# A nanobody against a DUF6678 family protein from Mesoflavibacter

Target sequence: MIQKKVVETLVDIINEFKCDVRLHWDCDTKIEVSQWDKWAIIPSDSYLELPSVGPVNISSCKVLEIKTKKTIVIGRLIEPKVIDYSEEIKELLFSNGIDFDFFNSIIKVKIH

Starting nanobody: EVQLVESGGGLVQAGGSLRLSCVASGIDVGKNLIAWYRQPPGNERDWVATIFKKFTGYADSVKGRFTVSRDNAKNTLYLQMNSLEPEDTATYYCWDRKSKIWGQGTLVTVSS

Predicted starting complex, target first:
Amino acid sequence: MIQKKVVETLVDIINEFKCDVRLHWDCDTKIEVSQWDKWAIIPSDSYLELPSVGPVNISSCKVLEIKTKKTIVIGRLIEPKVIDYSEEIKELLFSNGIDFDFFNSIIKVKIH
Amino acid sequence: EVQLVESGGGLVQAGGSLRLSCVASGIDVGKNLIAWYRQPPGNERDWVATIFKKFTGYADSVKGRFTVSRDNAKNTLYLQMNSLEPEDTATYYCWDRKSKIWGQGTLVTVSS
Repeated sequence: MIQKKVVETLVDIINEFKCDVRLHWDCDTKIEVSQWDKWAIIPSDSYLELPSVGPVNISSCKVLEIKTKKTIVIGRLIEPKVIDYSEEIKELLFSNGIDFDFFNSIIKVKIH
Repeated sequence: EVQLVESGGGLVQAGGSLRLSCVASGIDVGKNLIAWYRQPPGNERDWVATIFKKFTGYADSVKGRFTVSRDNAKNTLYLQMNSLEPEDTATYYCWDRKSKIWGQGTLVTVSS
């Protein structure tokens, strides 16, 4: 189970780097999975909020996926700009004792 | 040219305090991920603390005793070390993740 301070650190990192995220959470008898989305402002100590889903109780959250790489389309005839914070984010997670898996520019963090 | 120069090491009695400095050139300490490491005599280099933007992280062995900070105007990092123990005796280095450059180190000796 992830501590409140760790969740706050994850949200701060996501918001600082403008990462796309995808949330998995318990909803009655099944695990719901969000679409890839931008992280919204945390409305309270007890919730994680995404624009596409709204607030989800932290106690119900299972996995948070974080994209560490962005491709920004500039124009049709211009090569897309790639921004990759994978190494920095991994080191920040390590520095804060946050366990994660990393594959293909996606960090997975177990919340519950 | 990237350069990191540590200073402030010395001899201190257990329970004492010391502040180390890491003066950087060729990089911007406010934009780069920079870490403090230490190498005890006869041992490998161990991670101590990391600072990147507003984020910090600490090894368990130093949590609550050590504080990393920076002064962007002086392009300098600091490591405030309180409640020093003989086990903190080491050469302390700062390290820039992007350039992979190490400083030359500053020796801290904690006597009992």

The site is a largely helical surface of the target, where hydrophobic Ile13, Phe17 and Leu92 lie among acidic Asp12, Glu16, Glu87, Glu88 and Glu91, with polar Ser95 and Asn96 nearby. All structures and outcomes here come from computer modelling, with no experimental check.

Each candidate is built from, and compared with, the best design so far, called the template. Substitutions are always in the nanobody, and numbering runs sequentially along each chain rather than by an antibody scheme.

## CDR2 and the surrounding loops

What happens when Lys53Leu and Phe55Tyr in CDR2 join Arg97His in CDR3?

Prediction: The effect is strongly negative. In the template, Lys53 and Arg97 form salt bridges with target Glu16 and Glu88, while Phe55 lies against target Asp12, Ile13, Glu16, Phe17 and Leu92. The candidate has no reliable binding pose. Losing positive charge beside an acidic surface may contribute, but the substitutions cannot be judged separately.

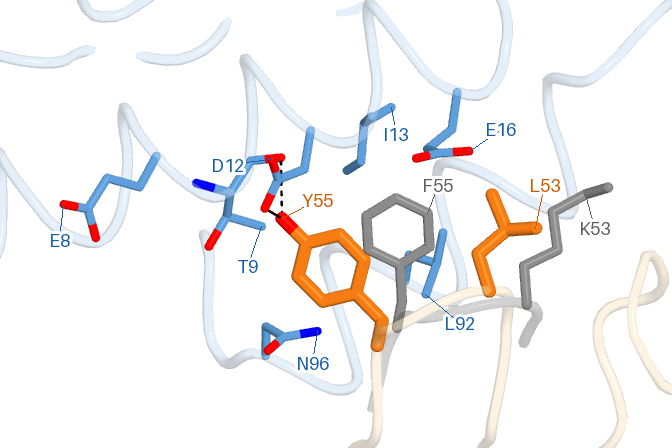
Phe55Tyr and Lys53Leu near target Asp12, Ile13, Glu16 and Leu92, with old side chains gray, new ones orange and target residues blue. Dashes in these pictures mark polar contacts in a single prediction; the text follows the consensus of the predictions, so the two can differ.

How does the CDR2 combination Lys53Ser, Phe55Gly and Tyr58Leu fare?

Prediction: Its effect is also strongly negative, leaving the pose uncertain. Serine cannot make Lys53's salt bridge, and glycine has no side chain to replace Phe55's packing. Tyr58 hydrogen-bonds to target Ser95 backbone to backbone, which leucine could in principle also do.

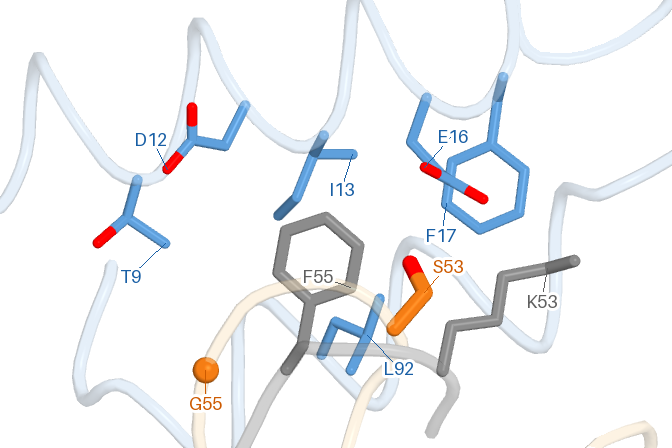
Phe55Gly and Lys53Ser, laid onto the template's pose, near target Ile13, Glu16, Phe17 and Leu92.

What does Lys53Asn do alone?

Prediction: This single substitution has a large negative effect. Lys53 packs against target Glu16 and Phe17 and pairs with the glutamate's charge, whereas with asparagine no dependable complex emerges. A short, neutral amide probably lacks both the reach and the charge that suit this spot.

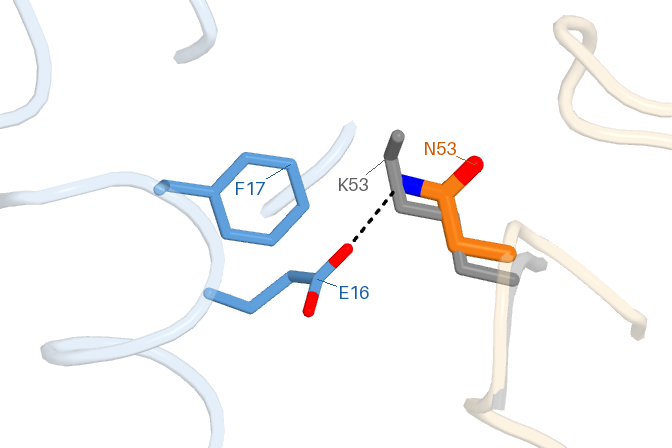
Lys53Asn beside target Glu16 and Phe17.

What follows from Thr50Gln, Phe52Tyr and Tyr58Thr, all in CDR2?

Prediction: The result is strongly negative, with no convincing pose. In the template, Thr50 and the Tyr58 backbone hydrogen-bond to target Ser95, and Phe52 rests on target Phe17, Glu88 and Leu92. Any of these contacts could be disturbed.

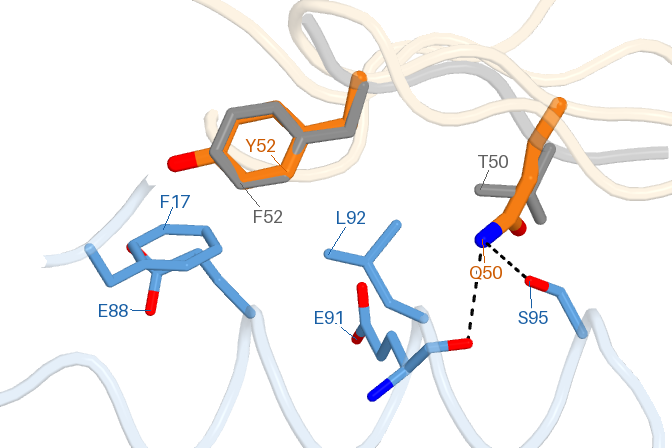
Phe52Tyr and Thr50Gln near target Phe17, Glu88, Glu91, Leu92 and Ser95.

And Phe52Tyr by itself?

Prediction: The effect is neutral, so the template stays. Tyrosine touches the same target residues as phenylalanine: Phe17, Glu88 and Leu92. The ring is preserved and its hydroxyl appears tolerated, which points to the other substitutions, or the combination, as the previous candidate's problem.

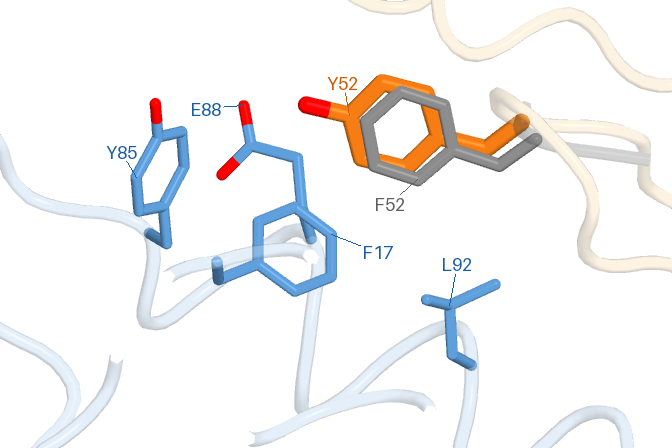
Phe52Tyr with target Phe17, Tyr85, Glu88 and Leu92.

How does the design respond to Phe55Ile?

Prediction: The effect is positive, and this candidate becomes the template. Ile55 keeps contact with target Asp12, Ile13, Glu16 and Leu92 but gives up Phe17. Elsewhere, nanobody Leu33 gains target Leu92, while nanobody Trp47, Phe52 and Lys53 lose target Phe94, Glu88 and Phe17, respectively. A compact, branched hydrocarbon may fit the patch better than a ring, since the gain is not explained by more extensive contact.

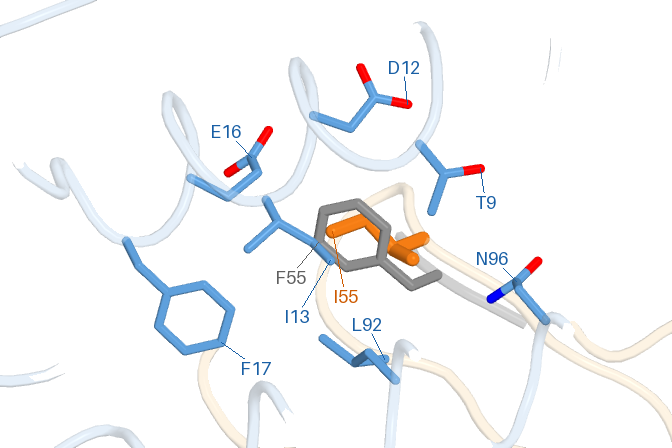
Phe55Ile among target Asp12, Ile13, Glu16, Phe17 and Leu92.

What is the effect of Tyr58Lys, toward the end of CDR2?

Prediction: It is negative. In this template Tyr58 only grazes target Ser95, and lysine does the same. The contacts do not account for the decline.

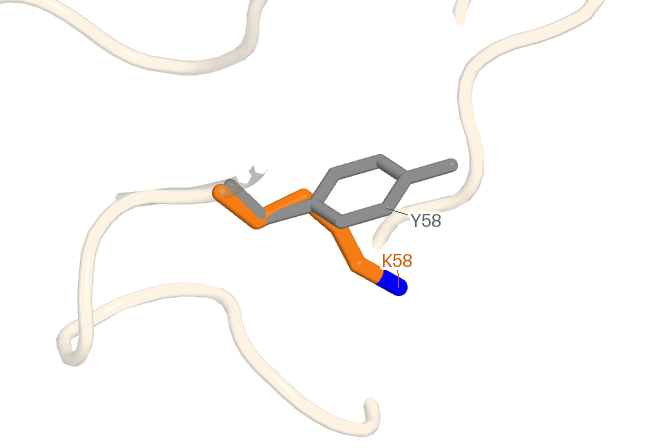
Tyr58Lys, with no target residue close enough to be drawn.

What comes of Phe52Ser?

Prediction: A strongly negative effect follows. Phe52 covers target Phe17 and Leu92, while the serine candidate finds no secure pose. Given that tyrosine is tolerated, the likely problem is the loss of a large ring over these hydrophobic residues.

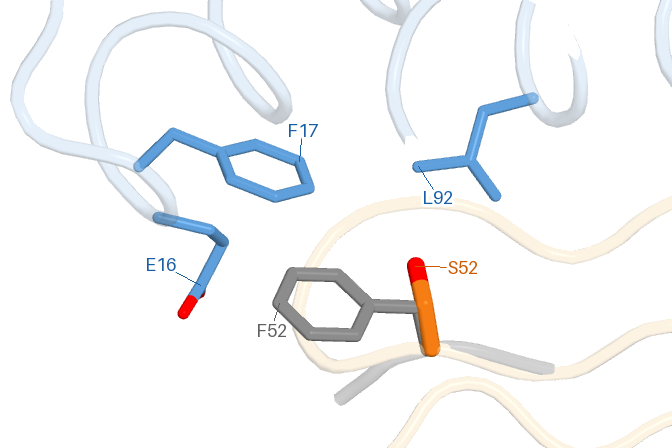
Phe52Ser, laid onto the template's pose, near target Glu16, Phe17 and Leu92.

How do Lys53Arg and Ile55Tyr in CDR2 combine with Ser99Asn in CDR3?

Prediction: Together they are strongly negative, and the pose becomes unreliable. Ser99 has no steady target contact to lose, so suspicion falls on the other two. Arginine keeps the charge beside target Glu16 but changes its shape, and tyrosine adds bulk where Ile55 meets target Ile13 and Leu92.

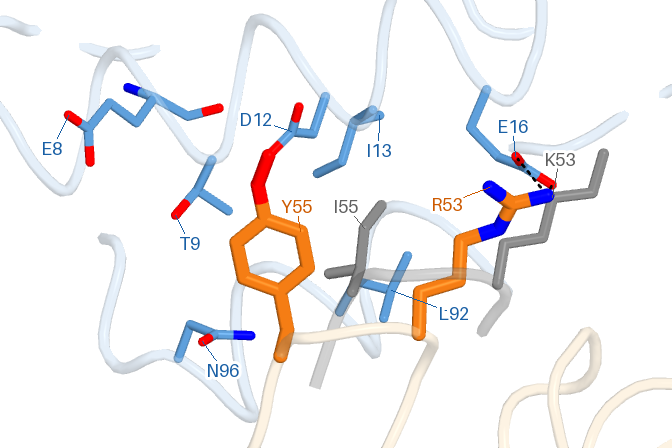
Ile55Tyr and Lys53Arg near target Asp12, Ile13, Glu16 and Leu92.

What does Thr56Asn do in CDR2?

Prediction: Its effect is negative. Both residues make a backbone hydrogen bond with target Asn96, so the contacts offer no explanation. Threonine's branched side chain may help shape the loop.

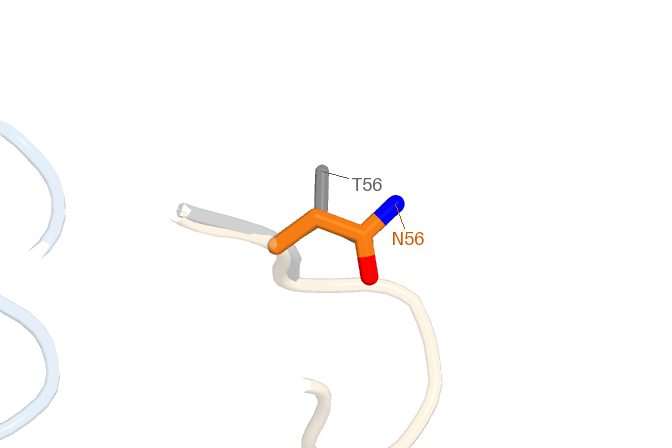
Thr56Asn, with no target residue close enough to be drawn.

What if Leu33His in CDR1 accompanies Phe52Leu and Lys54Asn in CDR2?

Prediction: The effect is heavily negative, with no trustworthy pose. In the template, Leu33 packs against target Glu88 and Leu92, Phe52 against target Phe17 and Leu92, and Lys54 forms a salt bridge with target Asp12. Added polarity, a lost ring and a lost charge are all plausible causes.

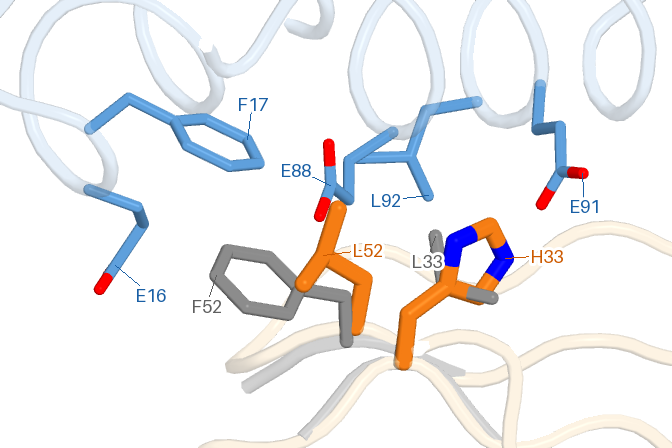
Leu33His and Phe52Leu, laid onto the template's pose, near target Phe17, Glu88, Glu91 and Leu92.

How does Ile55Tyr fare alone?

Prediction: It has a large negative effect. Ile55's packing on target Asp12, Ile13, Glu16 and Leu92 gives way to an uncertain pose. Phenylalanine is accommodated in the starting design, so tyrosine's hydroxyl, with its extra length and polarity, is a likely culprit. This substitution could also account for both earlier candidates that contain Tyr55.

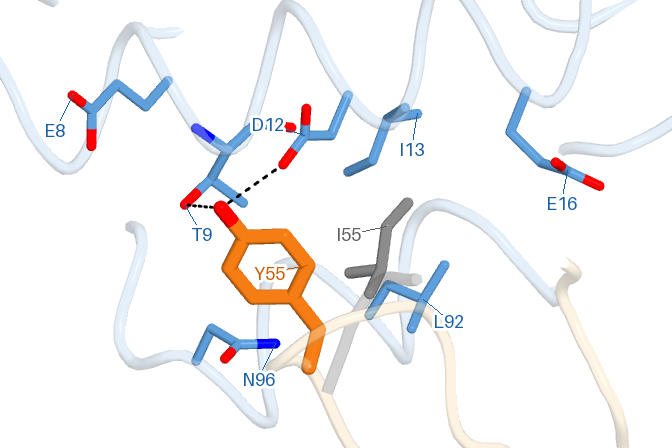
Ile55Tyr near target Thr9, Asp12, Ile13, Glu16 and Leu92.

What happens with Lys53Tyr?

Prediction: The outcome is strongly negative. Lys53 lies against target Glu16 in this template, though without a clear salt bridge, and tyrosine yields no settled pose. As with asparagine, the result suggests that a flexible, positive side chain suits this acidic neighbour better than a neutral one.

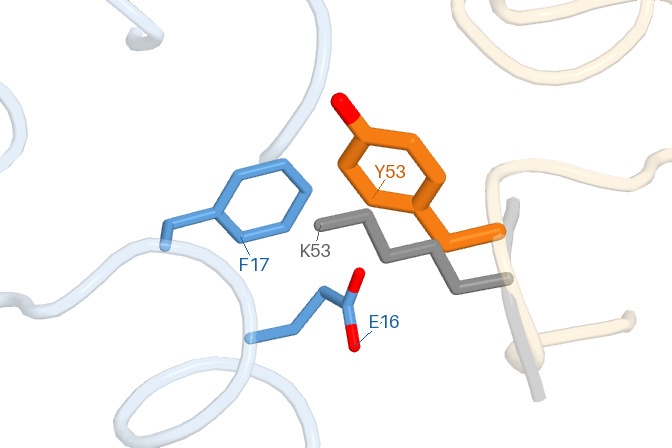
Lys53Tyr beside target Glu16 and Phe17.

What results from Phe52Ile, Lys53Tyr and Tyr58Trp together?

Prediction: Again the effect is strongly negative and the pose doubtful. The candidate removes the ring over target Phe17 and Leu92 and enlarges a residue that only brushes target Ser95. Because Lys53Tyr is so damaging alone, little can be learned about the other two.

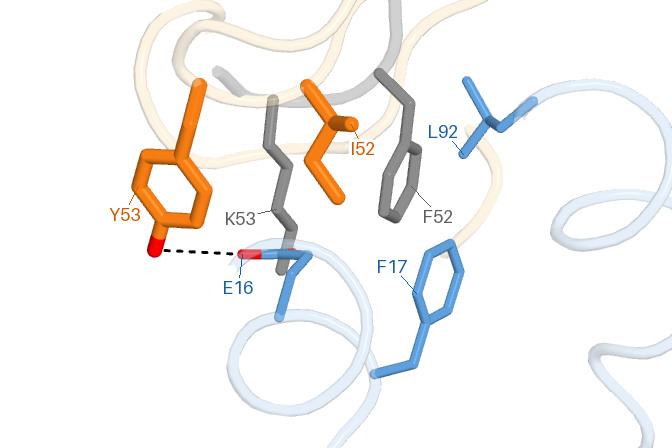
Phe52Ile and Lys53Tyr near target Glu16, Phe17 and Leu92.

## CDR1, CDR3 and the target helix around Glu91

How does Leu33Val in CDR1 fare with Lys98Arg and Ser99Arg in CDR3?

Prediction: The effect is positive, and all three pass into the template. Val33 keeps Leu33's contacts with target Glu88 and Leu92 and adds Glu91. Whereas Lys98 has no steady partner, Arg98 forms a salt bridge with target Glu88, packs against Tyr85 and hydrogen-bonds to the Asp84 backbone. Position 99 makes no lasting contact before or after.

Nearby, nanobody Thr50 shifts its hydrogen bond from target Ser95 to Glu91, nanobody Trp47 regains target Phe94, and nanobody Arg97 stops packing on target Glu91. Arginine's broad, hydrogen-bonding tip at 98 is a plausible source of the gain, but no candidate isolates it.

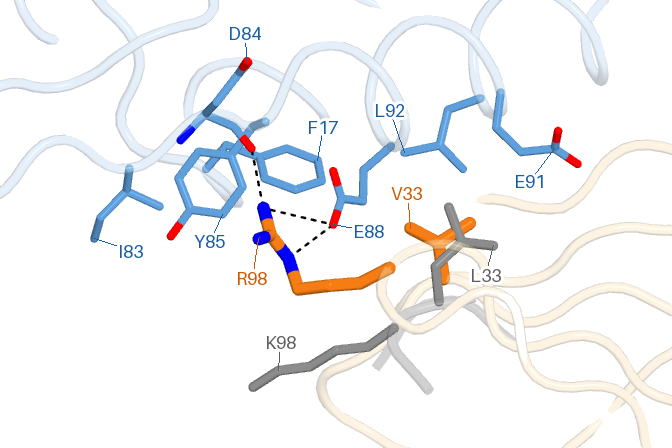
Leu33Val and Lys98Arg with target Asp84, Tyr85, Glu88, Glu91 and Leu92.

What does Arg97Thr do in CDR3?

Prediction: This has a positive effect and is carried forward. Arg97 packs on target Glu87 and Glu88 and forms a salt bridge with Glu91; Thr97 loses that bridge but packs on all three. With Arg98 already supplying charge next door, a small polar residue may fit more comfortably.

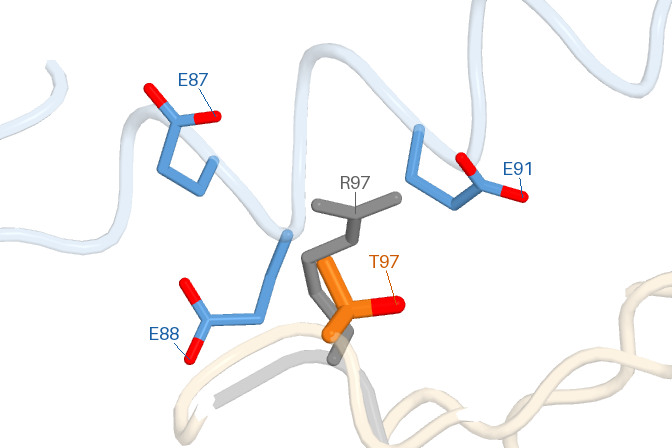
Arg97Thr against target Glu87, Glu88 and Glu91.

What is the effect of Thr50Gln alone, at the start of CDR2?

Prediction: It is strongly negative. Thr50 hydrogen-bonds to target Glu91 and packs against Glu91 and Ser95. Gln50 instead hydrogen-bonds to Ser95 and packs against Ser95 and Leu92, losing Glu91. The longer side chain probably fits poorly in a space suited to threonine, which may also bear on the earlier combination containing it.

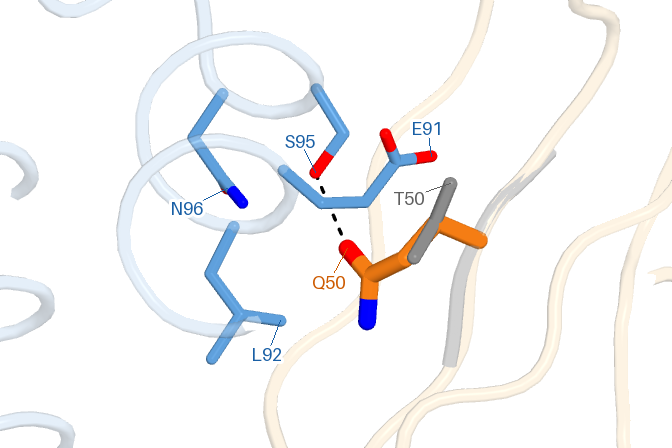
Thr50Gln near target Glu91, Leu92, Ser95 and Asn96.

## The whole interface

The best design carries Leu33Val, Phe55Ile, Arg97Thr, Lys98Arg and Ser99Arg. It is predicted to be far better than the starting nanobody, and its interface is modelled with confidence.

Final nanobody: EVQLVESGGGLVQAGGSLRLSCVASGIDVGKNVIAWYRQPPGNERDWVATIFKKITGYADSVKGRFTVSRDNAKNTLYLQMNSLEPEDTATYYCWDTRRKIWGQGTLVTVSS

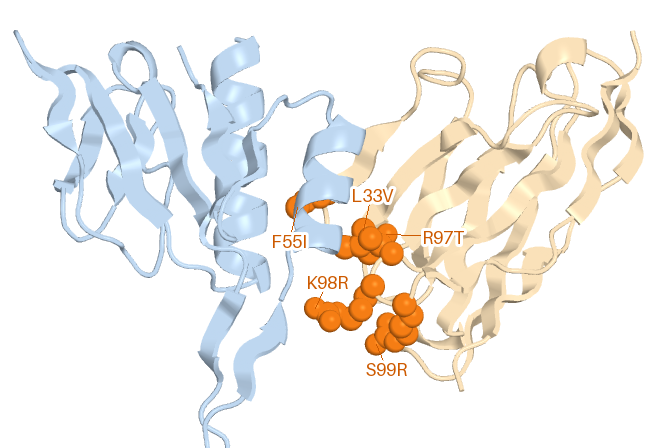
The final complex, with the target pale blue, the nanobody pale orange and side chains that differ from the start as orange spheres.

Over the target's hydrophobic patch of Ile13, Phe17 and Leu92, the predictions favor an aromatic ring at nanobody position 52 and a compact, branched hydrocarbon at 55. Nanobody Val33 also meets target Leu92, and framework Trp47 rests on target Phe94 and Ser95.

Around that patch, they favor well-placed positive side chains: nanobody Lys53 by target Glu16, Lys54 by Asp12, Arg98 by Glu88 and Lys100 by Glu87. Only Lys53 among these is tested by single substitutions. Close to target Glu91, they favor small, polar threonine at nanobody positions 50 and 97, even at the cost of a salt bridge at 97.

The predictions argue against glutamine at nanobody position 50, serine at 52, asparagine or tyrosine at 53, and tyrosine at 55. They also favor keeping Thr56 and Tyr58 over asparagine and lysine, respectively, although contacts do not show why.